The target is a bacterial thioesterase-like protein, or possibly one domain of it, and the binder is a nanobody.

Target sequence: MPLVHNSRVQPEWIDYNGHMSEAFYVLIFGHATDAFLDAIGLDAETRSQAKVSAYTVEAHIRYVREVQEGEAVEVQTQLVGHDAKRAHLFHTMARAADGTVVATEEILVLHVDTQAGGTAPFQPVAANALEQLQKRHDRLPRPQDVARAITMPSRSVTG

Starting nanobody: QVQLQESGGGLVQPGGSLRLSCAASGRISSRYSASWFRQAPGKEREFVAVASGIGSTTFYADSVQGRFTVSRDDAKNTVYLQMNSLKPEDTAVYYCAILDDDYRGDDKQYWGQGTQVTVSS

Modelled complex:
């Protein structure tokens, strides 16, 4: 029911410790955002022809676990909310083998008119796709970490 | 300390349904992940399904996709596995596992004792 994007950790994404570098988590999430745009009818060709763009204006990433070379990962994307010109997404990356969550990314996407400059409402096809996706995703549990701020953990009290 | 108690296993005919429950006692964060694993005699334990608190996502092994549904009731600290369209190859001991993730990377994992599911042929 959420949108799904699959990826596999490439050798080029690995640091000297044998684990995927943090930058490539962001790359995979970027591909998942592109898959979301494709799903609502805003693929690269459509954006170019219509002189519009969809721009990530805020992102919050949590790195939960390492992944190794060759591992398959799945990103599940939930549309948390939207309005006439914005989409609020929550991406969850998990190992494909057992669904263990390895990272999350919460983003705000802004629709812009690149010819006129400035923000603009989604075109009718994309706006309708967002409404239909929102109806489906409203049936999903809200991600617990939506709008979570970075804080220092509380010191544990142990007996 | 977290203790897990599974229930709902039993004998069922092929095509039947069972609902497993896993009740957790003790303190766990709302961001815990709850997994089901299974082990048939002479085989390695295999992943079945997970309901993750982080992202509020579910994930299924290919062999059970579309037949099994995992869910959580955080108010009751209970996790469920609804098993439909059961097949003889689903016969196994089913284990509940909870991964209680904290921000310090000090993950703690707890296991239940298992409940037998037998799908008669």
């Amino acid at each position: 029911m959420p949108l799904v994007h699959n990826s596999r950790v490439q050798p080029e994404w690995i640091d000297y410790n044998g684990h995927m570098s943090e930058a490539f988590y962001v790359l995979i999430f970027g591909h998942a955002t592109d898959a979301f745009l494709d799903a609502i009818g805003l693929d690269a060709e459509t954006r170019s022809q219509a002189k519009v763009s969809a721009y990530t204006v805020e992102a919050h990433i949590r790195y939960v676990r390492e992944v190794q070379e060759g591992e398959a990962v799945e990103v599940q994307t939930q549309l948390v909310g939207h309005d006439a010109k914005r989409a609020h997404l929550f991406h969850t990356m998990a190992r494909a083998a057992d669904g263990t969550v390895v990272a999350t990314e919460e983003i705000l996407v802004l629709h812009v008119d690149t010819q006129a400059g400035g923000t603009a409402p989604f075109q009718p096809v994309a706006a309708n796709a967002l409404e239909q996706l929102q109806k489906r995703h409203d049936r999903l549990p809200r991600p617990q970490d939506v709008a979570r701020a970075i804080t220092m953990p509380s010191r544990s009290v142990t007996g | 300390q977290v203790q897990l108690q599974e229930s709902g296993g039993g004998l069922v005919q092929p095509g039947g349904s069972l609902r497993l429950s896993c009740a957790a006692s003790g303190r766990i964060s709302s961001r815990y992940s709850a997994s089901w694993f299974r082990q048939a005699p002479g085989k390695e334990r295999e992943f079945v399904a997970v309901a993750s608190g982080i992202g509020s996502t579910t994930f299924y092994a290919d062999s059970v996709q579309g037949r099994f549904t995992v869910s959580r009731d955080d108010a009751k600290n209970t996790v469920y596995l609804q098993m439909n369209s059961l097949k003889p190859e689903d016969t196994a001991v089913y284990y509940c596992a909870i991964l209680d993730d904290d921000y310090r990377g000090d993950d703690k994992q707890y296991w239940g004792q298992g409940t037998q599911v037998t799908v008669s042929s």

Residues are numbered sequentially along each chain, not by an antibody scheme. The target site combines strand residues, including R62, Q76 and T92, with loops around V64–R65, A96–V101 and P141–D145. The starting nanobody covered it mainly with CDR2 and CDR3, helped by CDR1 and framework residue F47. All structures and outcomes here are model predictions, plausible but untested by experiment.

## Mutant 1: positions 56 and 59

Changing S to K at position 56 and F to I at position 59 greatly reduced predicted binding. In CDR2, S56 had hydrogen-bonded to the backbone of target R142, while F59 lay against target E74, A96, D98 and G99. No reliable pose emerged, and either mutation could have been responsible.

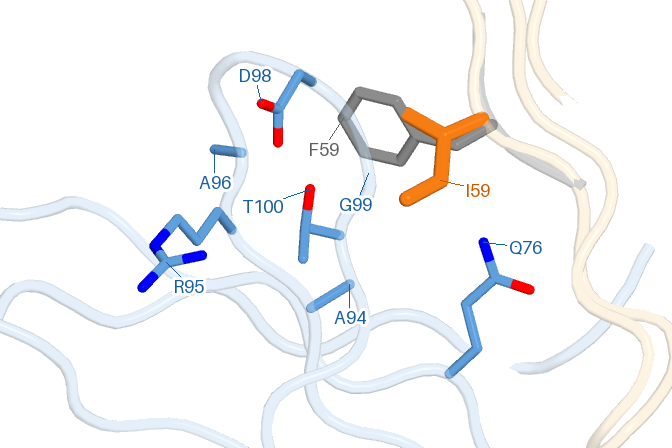
F to I at position 59, overlaid on the earlier pose near target A96, D98 and G99, with the old side chain gray, the new one orange and target residues blue. Only one of the repeated predictions is pictured each time, with dashes for its possible hydrogen bonds; the text goes by what most predictions agree on, which may be fewer bonds.

## Mutant 2: positions 30, 52 and 101

S to D at position 30, S to H at position 52 and D to E at position 101 together brought a large predicted loss, with no trustworthy placement. The backbone of CDR1's S30 had bonded to target Q144, and the other two residues only grazed the target. Histidine may have been too bulky beside target G99 and V101.

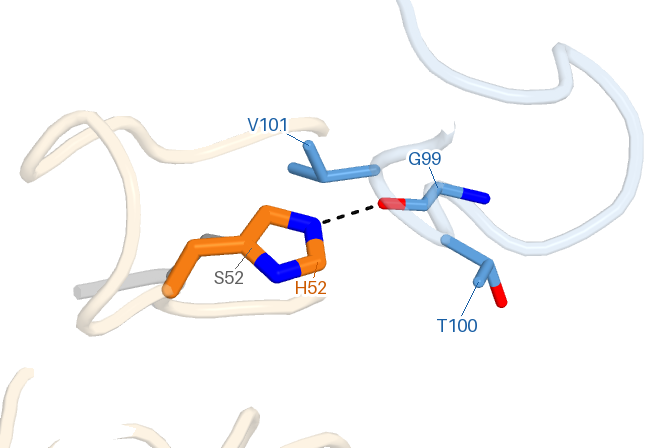
S to H at position 52, with target G99, T100 and V101.

## Mutant 3: positions 50, 53 and 103

Combining V to Y at position 50, G to N at position 53 and Y to D at position 103 was expected to reduce affinity sharply. The binding mode became uncertain. Tyrosine may have crowded target G99, where V50 had rested, while aspartate removed a CDR3 ring that had leaned on target R62, R148 and P153.

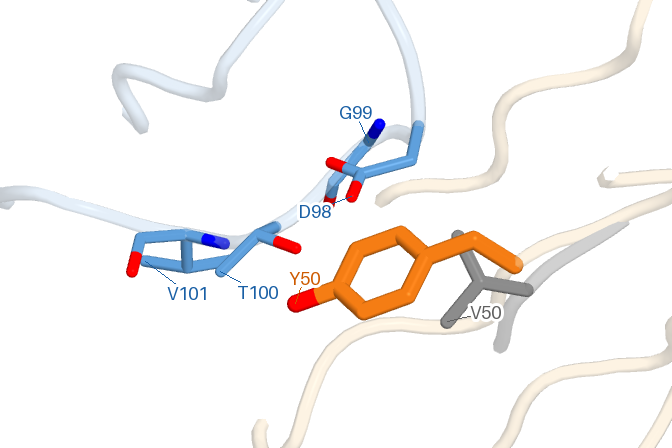
V to Y at position 50, overlaid on the earlier pose beside target D98 to V101.

## Mutant 4: positions 54 and 56

With I to S at position 54 and S to Q at position 56, predicted binding fell steeply and no dependable pose remained. Serine could hardly replace the hydrophobic contact of I54 with target V64 and V101. Glutamine may also have been too long to keep S56's bond to the target backbone.

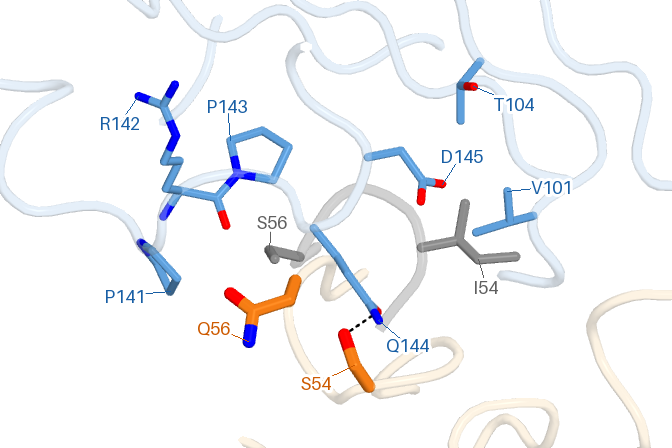
I to S at position 54 and S to Q at position 56, with target V101 and P141 to D145.

## Mutant 5: position 31

R to S at position 31 left predicted binding essentially unchanged. It removed a CDR1 positive charge near target R62 and R148, leaving a serine that brushed target Q144. Any relief from repulsion may have been offset by the lost hydrogen bond between binder R104 and target S156.

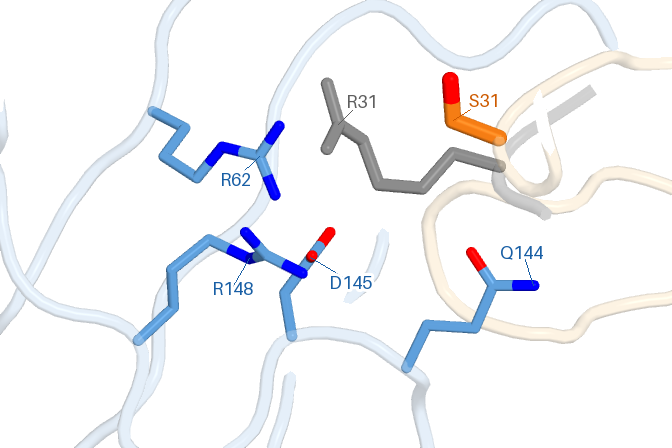
R to S at position 31, with target R62, Q144 and R148.

## Mutant 6: position 105

G to Y at position 105 made little difference to predicted affinity. This CDR3 glycine had no lasting contact, and tyrosine only skimmed target E66. The backbone of binder D100 gained a hydrogen bond to target R65, but binder S30 and R104 each lost one.

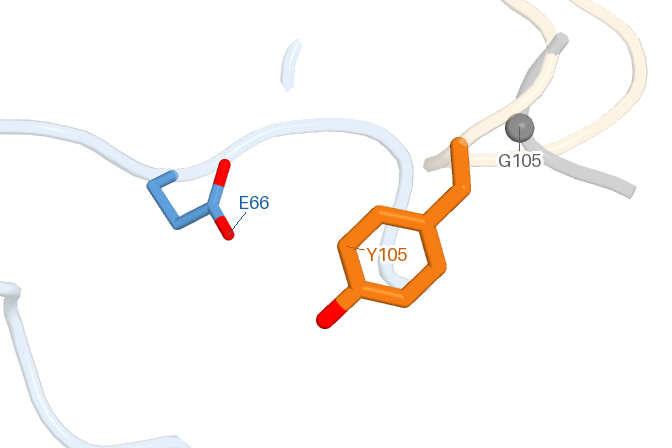
G to Y at position 105, beside target E66.

## Mutant 7: position 104

Predicted binding held steady with R to I at position 104. Arginine had touched target R155 and bonded to S156, whereas isoleucine settled against target P153. The exchange suggested that this hydrogen bond was dispensable.

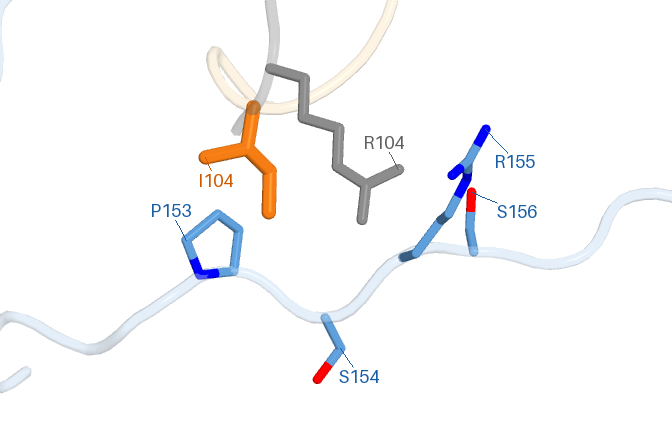
R to I at position 104, with target P153 to S156.

## Mutant 8: positions 31 and 102

Pairing R to S at position 31 with D to P at position 102 improved predicted binding, and this mutant replaced the starting design as the current lead. S31 hydrogen-bonded to target Q144. Proline nestled against target V64 and R65, where aspartate had made no stable contact, and binder D101 gained a salt bridge to target R62. Since the serine alone had been neutral, the benefit probably came from proline or the pairing, perhaps through a stiffer CDR3.

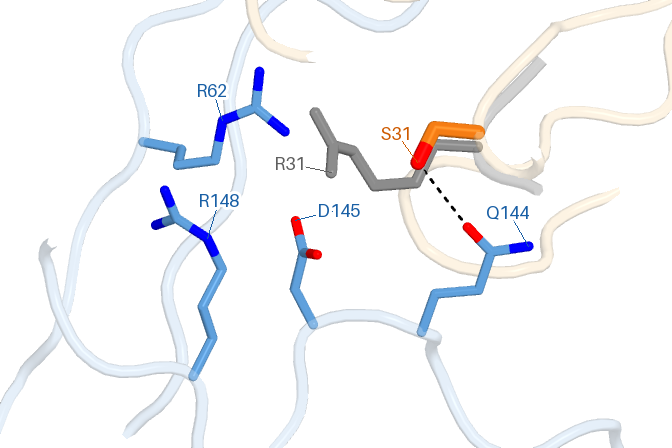
R to S at position 31, among target R62, Q144, D145 and R148.

## Mutant 9: positions 105 and 107

G to Y at position 105 plus D to S at position 107 produced a predicted loss. The salt bridge from D107 to target R65 disappeared, and both new side chains made only glancing contact. Binder P102 and Y103 gained hydrogen bonds, but S31 lost its bond to target Q144, and T57 and L99 lost packing. No single contact clearly explained the result.

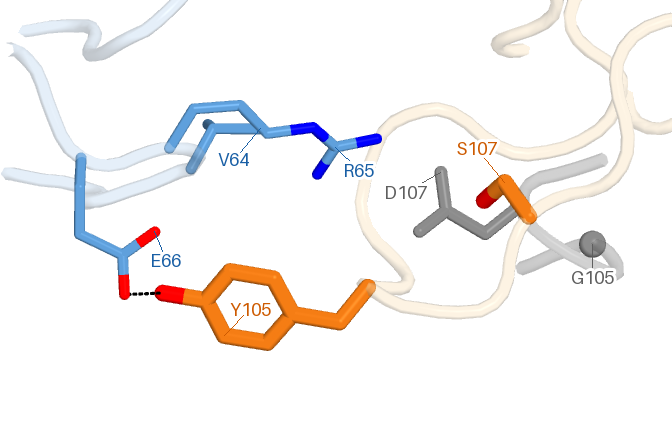
G to Y at position 105 and D to S at position 107, with the old binder overlaid on the new pose near target V64, R65 and E66.

## Mutant 10: position 50

V to L at position 50 was expected to reduce affinity drastically. Valine had sat against target G99, and with leucine the nanobody could not be placed convincingly. Because a glycine lets neighbors come right up to its backbone, there may have been no room for even one more carbon.

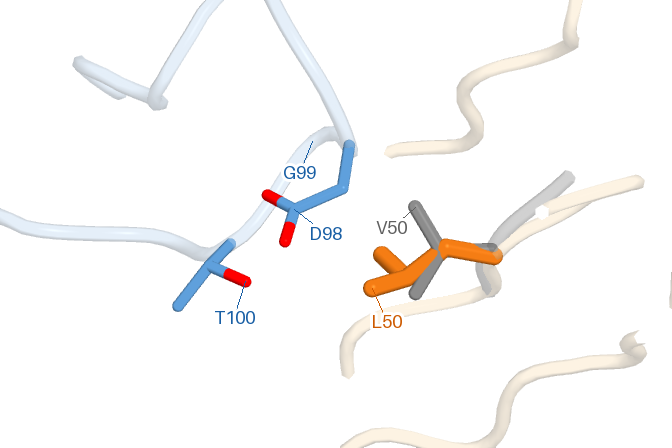
V to L at position 50, with target D98, G99 and T100.

## Mutant 11: positions 99, 105 and 107

L to R at position 99, G to Y at position 105 and D to S at position 107 gave a large predicted loss and an unresolved pose. The latter two had cost less in mutant 9, which implicated the arginine. L99 had rested on target R65, so a positive charge there was plausibly repelled.

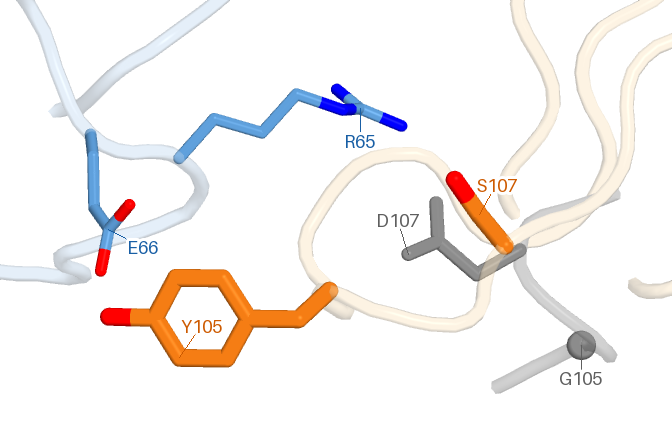
G to Y at position 105 and D to S at position 107, overlaid on the earlier pose near target R65 and E66.

## Mutant 12: positions 52, 57 and 105

S to T at position 52, T to A at position 57 and G to Y at position 105 were together expected to enhance affinity, and all three entered the current lead. Threonine, one methyl larger than serine, packed against target V101. Alanine gave up most of T57's contact with target Q76 and T92, and Y105 made no lasting contact.

Binder F59 moved off the target's A96–G99 loop toward the strands, while framework F37 and F47 gained contacts with that loop. This repacking may explain the gain, though no one mutation could be credited.

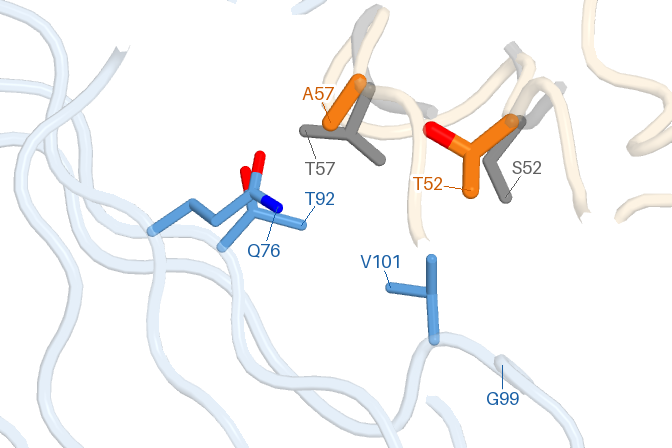
S to T at position 52 and T to A at position 57, with target Q76, T92, G99 and V101.

## Mutant 13: positions 55 and 102

Predicted binding dropped sharply after G to Q at position 55 and P to A at position 102, leaving no credible pose. G55 had lain close to target F90, T92 and P143, where a side chain might not fit. Alanine also removed the proline ring that had met target V64 and R65.

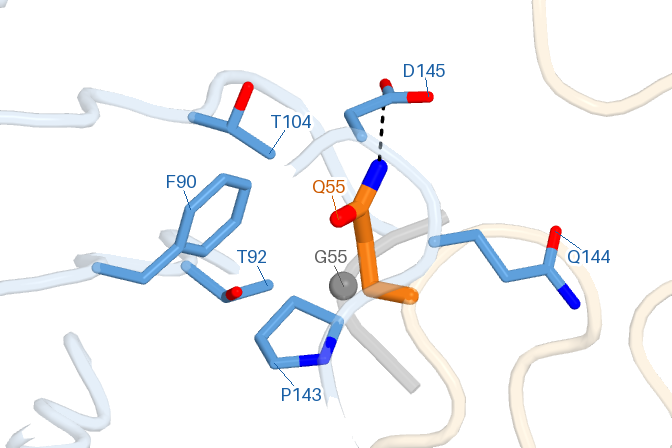
G to Q at position 55, with target F90, T92, T104 and P143.

## Mutant 14: positions 30, 55 and 59

S to D at position 30, G to I at position 55 and F to L at position 59 caused a heavy predicted loss, with the placement in doubt. Position 55 again gained bulk, and leucine replaced a ring spanning target E74, Q76, T92 and A94. Either could have hurt, as could a new charge near target Q144.

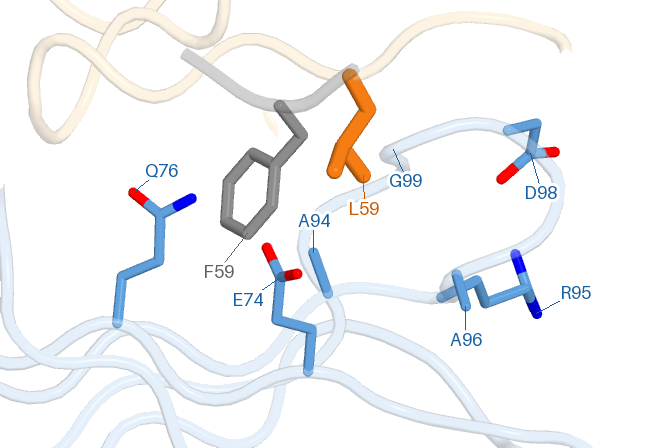
F to L at position 59, with target E74, Q76, A94 and A96.

## Mutant 15: position 58

T to N at position 58 strongly reduced predicted binding, although its backbone hydrogen bond to target Q76 survived. Binder I54 lost contact with target V64, and D100 and P102 lost contacts with target R65, while Y103 gained others. The local contacts did not explain so large an effect, but branched threonine may help hold CDR2 in shape.

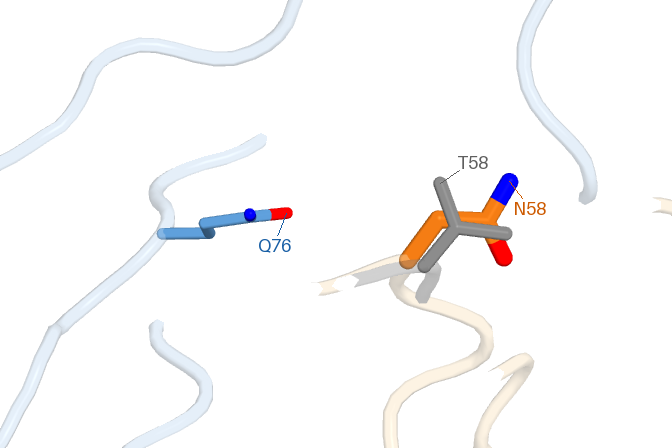
T to N at position 58, beside target Q76.

## Mutant 16: position 107

D to S at position 107 delivered a predicted gain and joined the current lead. The salt bridge to target R65 was lost, as were that arginine's contacts with binder L99 and D100. Instead, the backbone of P102 bonded to target R65, and Y103 bonded to target R62 and packed on V64. Y105 and S107 had been unfavorable together in mutant 9, so their effect apparently depended on T52, A57 or both.

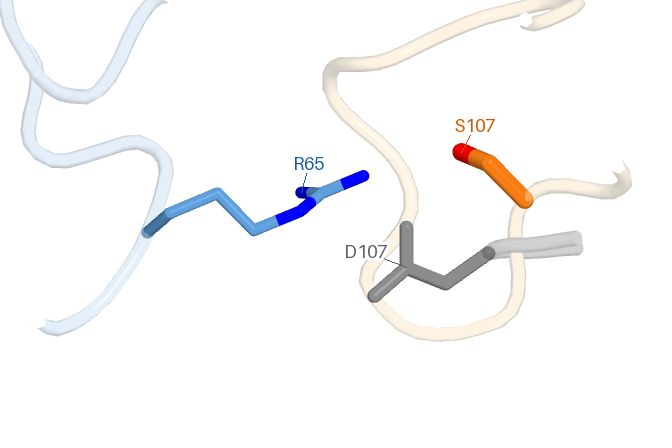
D to S at position 107, beside target R65.

## Mutant 17: positions 31 and 101

S to R at position 31 with D to S at position 101 greatly reduced predicted binding, and no clear pose was found. S31 had only brushed target Q144, and D101 had no persistent contact in this lead. Adding positive charge while removing negative charge may have suited the arginine-rich site poorly.

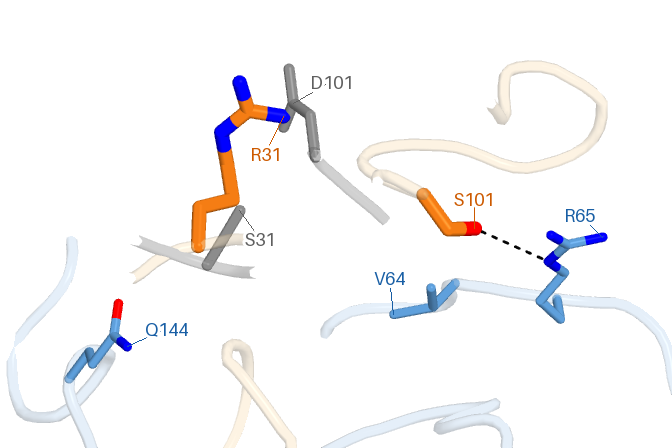
S to R at position 31 and D to S at position 101, with target V64, R65 and Q144.

## The final design

Mutant 16 was the best overall, with a confidently modelled interface and much better predicted binding than the start. It carried the new residues S31, T52, A57, P102, Y105 and S107.

Final sequence: QVQLQESGGGLVQPGGSLRLSCAASGRISSSYSASWFRQAPGKEREFVAVATGIGSATFYADSVQGRFTVSRDDAKNTVYLQMNSLKPEDTAVYYCAILDDPYRYDSKQYWGQGTQVTVSS

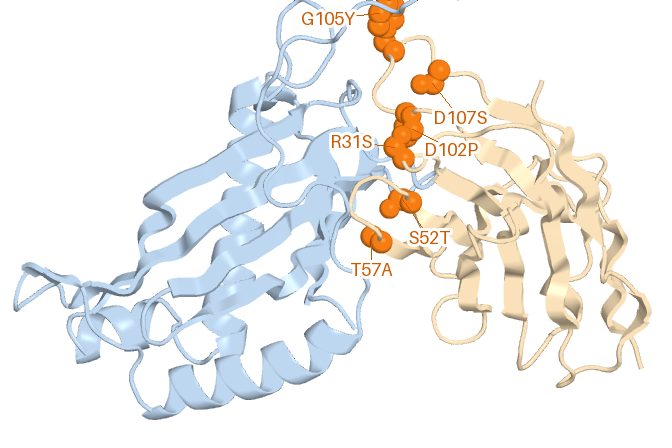
The final complex, with the target pale blue, the binder pale orange and side chains that differ from the start as orange spheres.

## What this target wants

The predictions favor a close-fitting CDR2: valine at 50 against target G99, threonine at 52 and isoleucine at 54 against target V101, and phenylalanine at 59 across the strands. They also favor keeping glycine at 55, a small hydrogen-bonding serine at 56 and threonine at 58. Framework F37 and F47 supply aromatic cover for the target's A97–G99 loop.

In CDR3, the predictions favor proline at 102, its backbone bonded to target R65, and tyrosine at 103 against target R62, V64 and D145. Serine at 107 was preferred only once CDR2 had changed, while positions 104 and 105 appeared more tolerant.

The predictions argue against extra bulk at binder positions 50, 55 and 56, and against adding positive charge near the target's arginines. Of these warnings, only the one for position 50 rests on a mutation tested alone.